# An antibody Fv against a retroviral aspartyl protease

## The starting design and how it sat

The starting design was an antibody Fv that lay across several strands of a retroviral aspartyl protease, reaching a helix and the neighbouring loops. All structures and binding outcomes here are a model's in silico predictions, not measurements.

Target: MGLFEVQVGVGRMGTDETATIGALVDTGAAHSVMPESLLKRLGLSPLEYRPYSIADGSEVEYGYGIARFSYEGREFPCPVIFGSEDQFLLGATTLQIFNLMVDPAEEKLVAKPLRARTI

Starting design: VH: EVQLVESGGGLVQPGGSLRLSCAASGFTIIYALMNWVRQAPGKGLEWVGEIRKYSSIITTHYAESVKGRFTISRDDSKNSLYLQMNSLKTEDTAVYYCARQGIGFRTPDRSYSEESPWGQGTTVTVSS VL: DIVMTQTPLSLSVTPGQPASISCKSSQSLVNGTGHDSLNWVLQKPGQSPQRLIYEASNRDSGVPDRFSGSGSGTDFTLKISRVEAEDVGVYYCMQDLRYYTFGQGTKLEIK

Residues are numbered sequentially along each chain, without an antibody numbering scheme.

CDR-H3 ran alongside a target strand, with heavy-chain G104 and R106 making backbone hydrogen bonds to target T20 and T18. Between them, heavy-chain F105 reached toward the helix. In CDR-H2, heavy-chain R52 and K53 formed salt bridges with target E5 and D86, while CDR-H1 rested on the target loop bearing E85, D86 and F88. Light-chain N31, G32 and T33 met target Q7, E72 and V8, respectively.

Each step was made on, and compared with, the best design so far, called the template.

## The D86 loop, the T20 strand and the helix

In step 1, our model suggested that heavy-chain S55→H left recognition of the target about the same. In CDR-H2, the serine had rested against target Q87 and shared a backbone hydrogen bond with target D86. Histidine kept both contacts, added hydrogen bonds to target S84 and D86, and leaned on D86. New polar contacts may only repay the cost of displacing water, and the substitution was not kept.

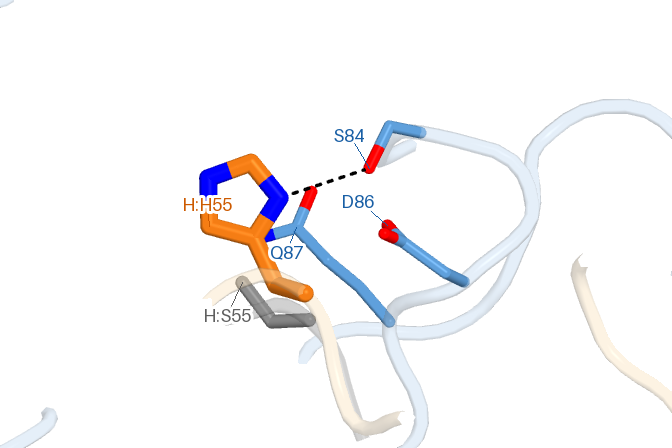
Heavy-chain S55→H, with the old side chain in gray, the new one in orange, and target S84, D86 and Q87 in blue. The close-ups each come from a single predicted structure, whose polar contacts are dashed; some don't hold up in repeat predictions, and the text doesn't count them.

In step 2, the predicted affinity conferred by light-chain E55→Y trailed far behind the template's. This CDR-L2 glutamate had only grazed target T20, and the tyrosine variant could not be placed reliably. So slight a contact does not explain so large a loss. Glutamate stayed.

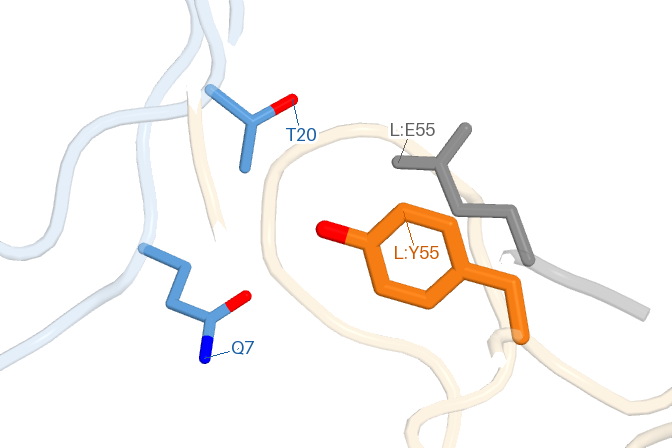
Light-chain E55→Y, shown with target Q7 and T20.

Following heavy-chain F105→I in step 3, predicted binding was greatly reduced. The phenylalanine had nestled against target A19 and the helix residues L38, R41 and L42, a largely nonpolar patch if the arginine's long stem is included. No dependable pose emerged with isoleucine. It is also hydrophobic, but its shorter, branched side chain probably could not cover the patch as a flat ring did. The template was unchanged.

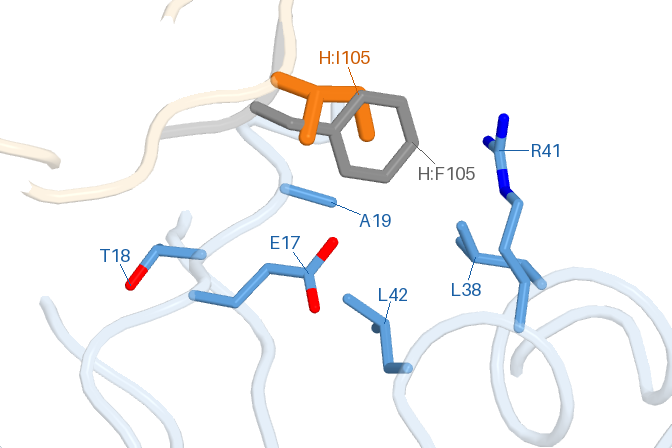
Heavy-chain F105→I, shown with target A19, L38, R41 and L42.

Step 4 made the change heavy-chain Y112→H, and the modelled hold on the target was looser. This CDR-H3 tyrosine had hydrogen-bonded to target E17. The variant's pose was uncertain, but histidine is shorter and may have been unable to reach the same carboxylate. Tyrosine was retained.

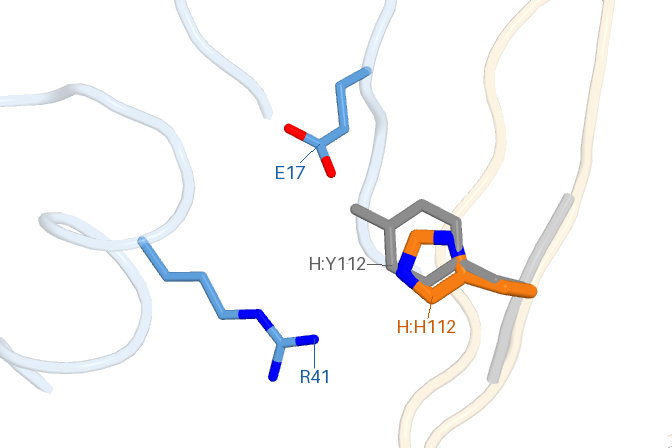
Heavy-chain Y112→H, shown with target E17 and R41.

Step 5 combined heavy-chain S55→G and F105→I with light-chain H35→Y, which our model suggested hindered recognition. The set removed the serine side chain beside target Q87 and the ring on the helix, while light-chain H35 had lacked any steady target contact. The new contacts could not be read with confidence. Step 3 makes isoleucine the likely culprit, although the loss was smaller here and the other two effects cannot be separated. None was carried forward.

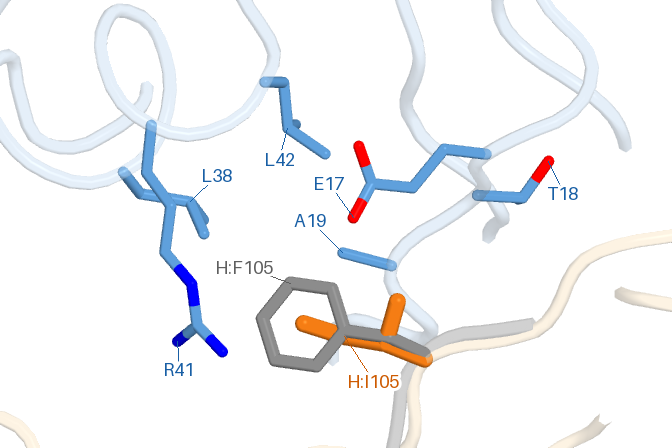
Heavy-chain F105→I from step 5, shown with target A19, L38, R41 and L42.

In step 6, the computed affinity conferred by heavy-chain Y54→I, F105→E and P108→N fell far below the template's. Heavy-chain Y54 had hydrogen-bonded to target E5 and lain against L24, and heavy-chain P108 had touched target D16. The variant had no trustworthy pose, but chemistry suggests two problems: an isoleucine side chain cannot hydrogen-bond, and glutamate would bring a charge to the helix's leucines. The set was dropped, with no way to apportion the loss.

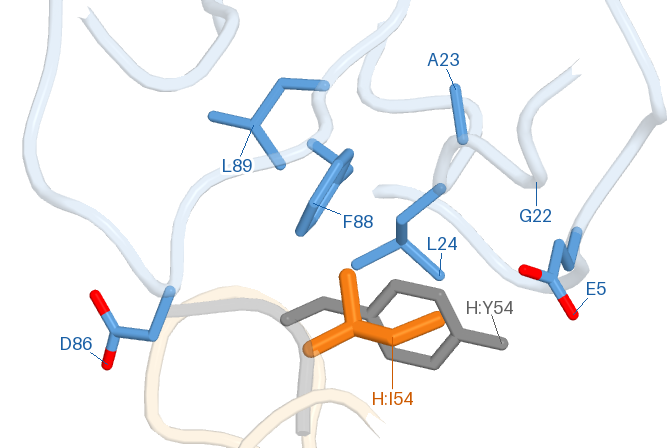
Heavy-chain Y54→I, shown with target residues including E5, L24 and F88.

## The strands and the D16–E17 loop

Following heavy-chain R106→K in step 7, predicted binding was reduced. The arginine had been bonded to target T18 through the backbone, and the lysine variant's placement was unresolved. Lysine offers the same backbone and charge, so that contact does not explain the result. Arginine's broader hydrogen-bonding tip may have helped in some other way, and it stayed.

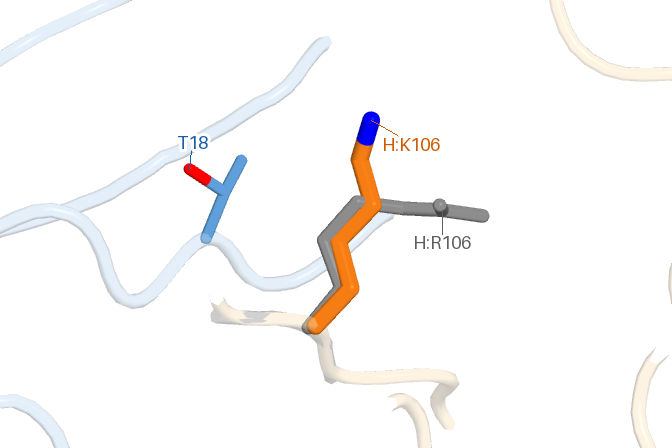
Heavy-chain R106→K, shown with target T18.

The change in step 8 was light-chain E55→Q, and the expected hold on the target was far looser. Again the only starting contact was a brush with target T20, and the variant gave no reliable pose. Glutamine nearly matches glutamate in shape but, like tyrosine, is neutral. The negative charge may therefore have mattered, perhaps by organizing the antibody's own loops. The template stood.

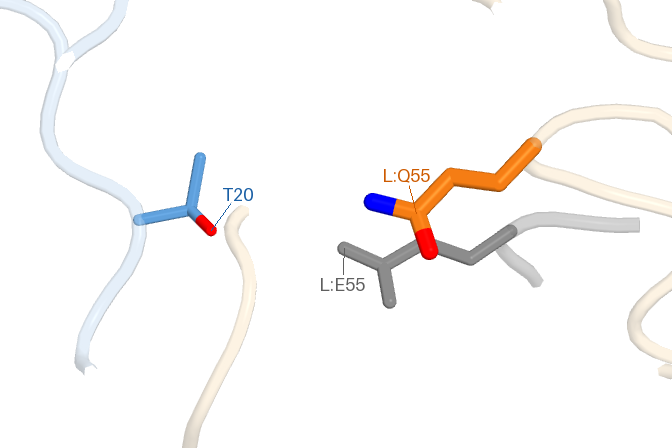
Light-chain E55→Q, shown with target T20.

For step 9, our model suggested that heavy-chain T107→R with light-chain T33→S and E55→L severely hindered recognition. The two threonines had sat against target E17 and V8, respectively, and where the replacements sat was unclear. Losing the light-chain glutamate could have been enough, given steps 2 and 8, so this result says little about either threonine. All three substitutions were discarded.

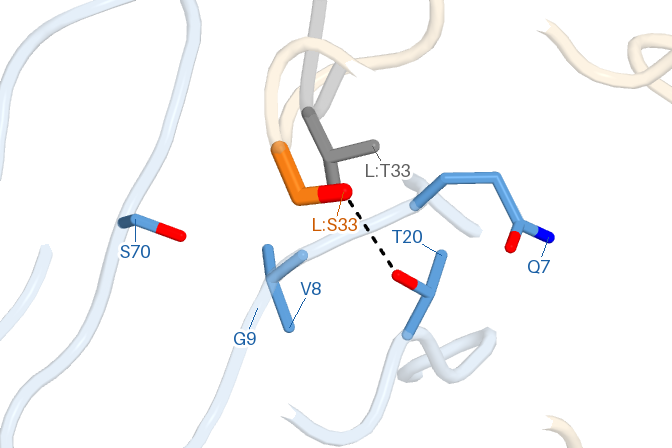
Light-chain T33→S, shown with target Q7, V8, G9, T20 and S70.

In step 10, the predicted affinity conferred by light-chain T33→N trailed the template's. Threonine has a methyl group well suited to its neighbour, target V8. The more polar asparagine has none and plausibly fitted less well, though there was no firm pose to confirm this. Threonine remained.

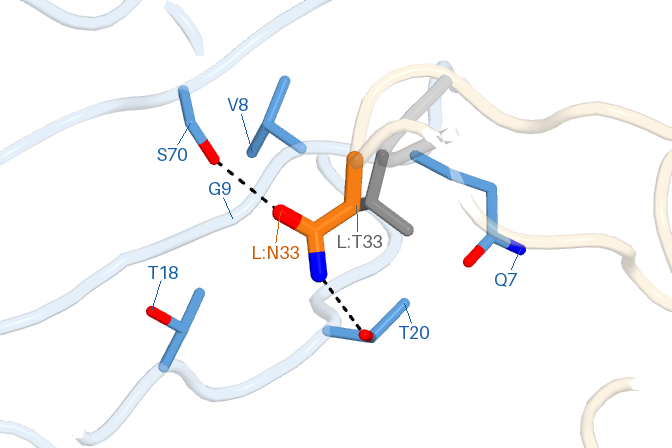
Light-chain T33→N, shown with target residues including Q7, V8 and T20.

Following heavy-chain P108→R in step 11, predicted binding was greatly enhanced. Proline had simply rested against target D16. Arginine kept that contact and added a hydrogen bond to D16 through the backbone. Proline lacks a backbone NH, so replacing it frees a donor, and a positive charge should also suit the target's acidic D16 and E17. Asparagine had offered an NH in step 6, but its companions could have masked any benefit. The arginine variant became the template.

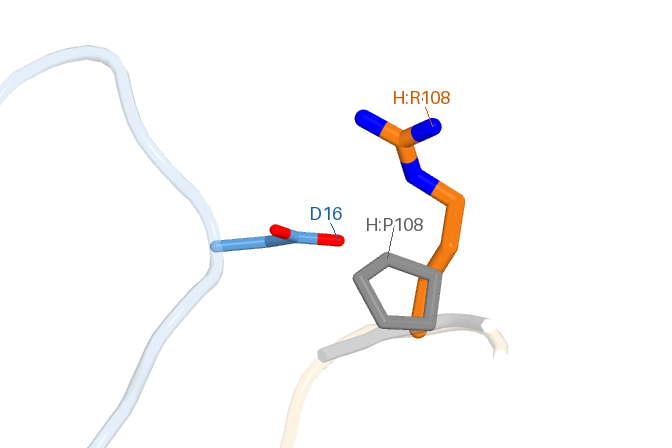
Heavy-chain P108→R, shown with target D16.

## The helix patch and the E85–F88 loop

Step 12 made the change heavy-chain F105→Y, and the modelled hold was neither appreciably tighter nor looser. Tyrosine covered the same target residues, A19, L38, R41 and L42. Set beside the isoleucine result, this suggests that the aromatic ring was what counted and that the hydroxyl was merely tolerated. The template kept phenylalanine.

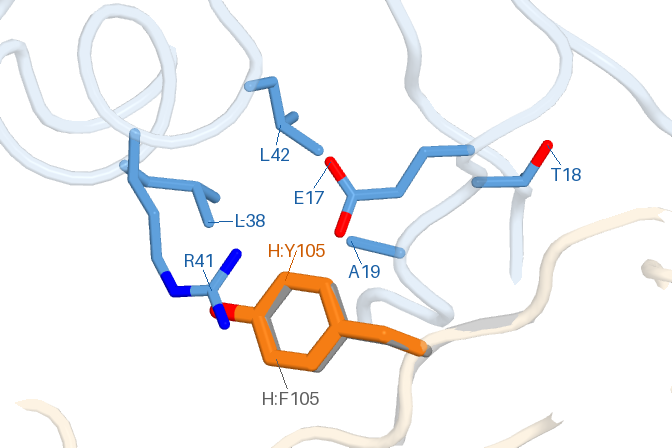
Heavy-chain F105→Y, shown with target A19, L38, R41 and L42.

In step 13, our model suggested that heavy-chain S55→T hindered recognition. Threonine preserved the backbone bond to target D86 and the contact with Q87, and heavy-chain R52 gained a contact with target F88. These contacts do not account for the loss. Because the larger histidine had been tolerated, the trouble may have been threonine's branching next to the backbone, which restricts loop shape. It was not adopted.

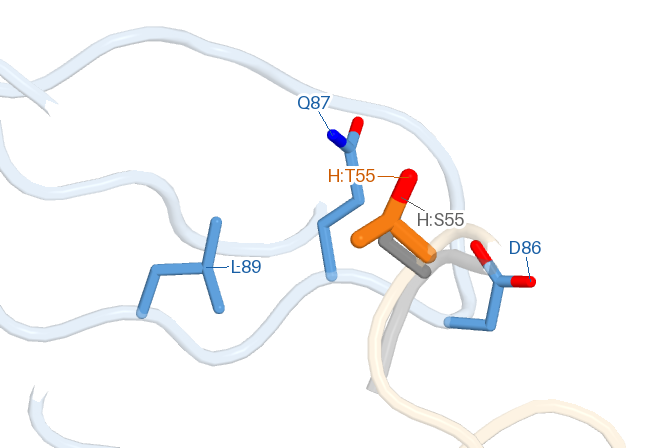
Heavy-chain S55→T, shown with target D86, Q87 and L89.

In step 14, the computed affinity conferred by heavy-chain S55→G and G104→V with light-chain D96→S exceeded the template's. The new glycine gave up the contact with target Q87 but kept the backbone bond to D86, and valine preserved the backbone bond to target T20. Light-chain position 96, in CDR-L3, had no lasting target contact before or after. Glycine may have relaxed CDR-H2, or valine may have favored a strand-like CDR-H3, but no substitution can be credited alone. All three entered the template.

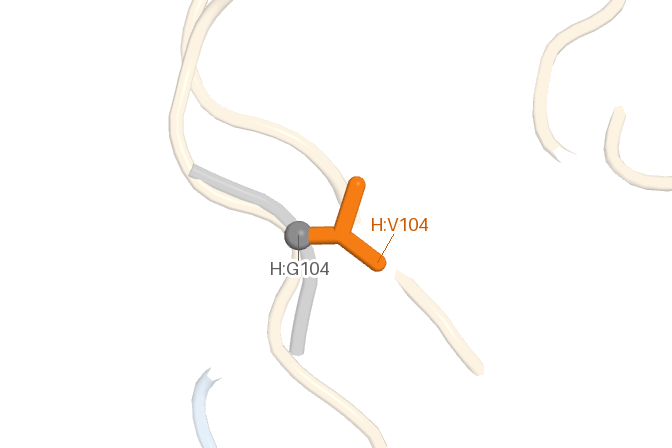
Heavy-chain G104→V, with no target residue near enough to be drawn.

Following heavy-chain Y31→G in step 15, predicted binding was enhanced. This CDR-H1 tyrosine had pressed against target F88, whereas glycine only skimmed target E85, D86 and F88. Meanwhile heavy-chain R52 settled against target F88, and heavy-chain K53 lost its close packing with target D86 while keeping the salt bridge. Removing the ring may have let the loops seat more comfortably. The new R52 contact is not a sufficient explanation, since it also appeared in step 13. Glycine was carried forward.

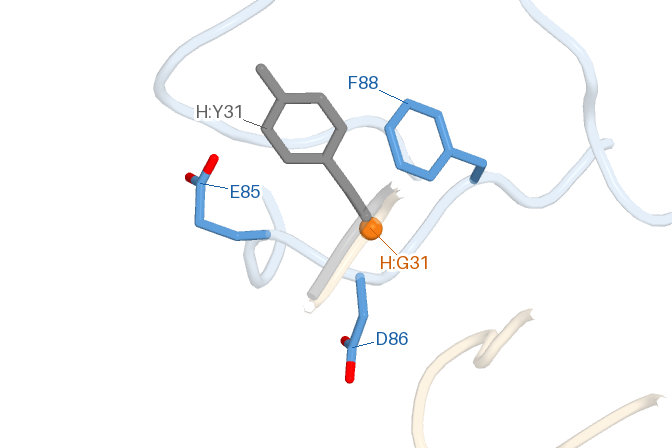
Heavy-chain Y31→G, shown with target E85, D86 and F88.

## The whole interface

The best design of the series carried heavy-chain Y31→G, S55→G, G104→V and P108→R, with light-chain D96→S. Its interface was modelled with confidence, and its predicted binding was far better than that of the start.

Final design: VH: EVQLVESGGGLVQPGGSLRLSCAASGFTIIGALMNWVRQAPGKGLEWVGEIRKYGSIITTHYAESVKGRFTISRDDSKNSLYLQMNSLKTEDTAVYYCARQGIVFRTRDRSYSEESPWGQGTTVTVSS VL: DIVMTQTPLSLSVTPGQPASISCKSSQSLVNGTGHDSLNWVLQKPGQSPQRLIYEASNRDSGVPDRFSGSGSGTDFTLKISRVEAEDVGVYYCMQSLRYYTFGQGTKLEIK

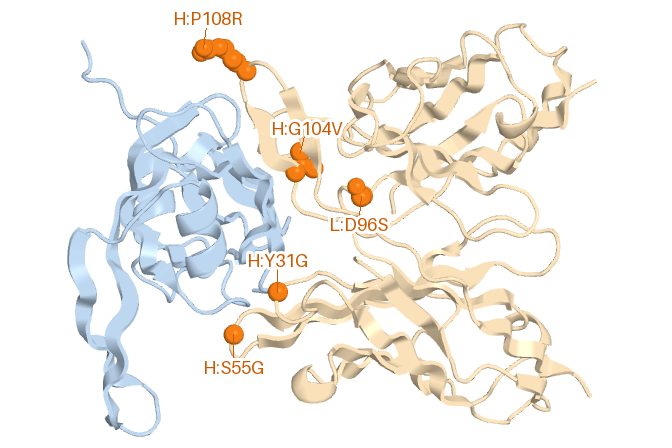
The final complex, with the target in pale blue, the binder in pale orange and the side chains that differ from the start as orange spheres.

For this target, the predictions favor a CDR-H3 that pairs its backbone with target T18 and T20 and lays an aromatic ring, phenylalanine or tyrosine at heavy-chain 105, on the helix. Near the target's acidic D16 and E17, they favor arginine at heavy-chain 108 and tyrosine at 112, along with arginine over lysine at 106.

Heavy-chain R52, K53 and Y54 supply the charged and polar partners for target E5 and D86, although none was varied alone. Beside the target's E85–F88 loop, the predictions favor glycine at heavy-chain 31. They support heavy-chain G55 and V104 and light-chain S96 only as a group. The light chain does best with T33 against target V8 and with E55 retained, despite its slight contact.

The predictions argue against isoleucine at heavy-chain 105, proline at 108, histidine at 112 and threonine at 55, and against asparagine at light-chain 33 or a neutral replacement for light-chain E55.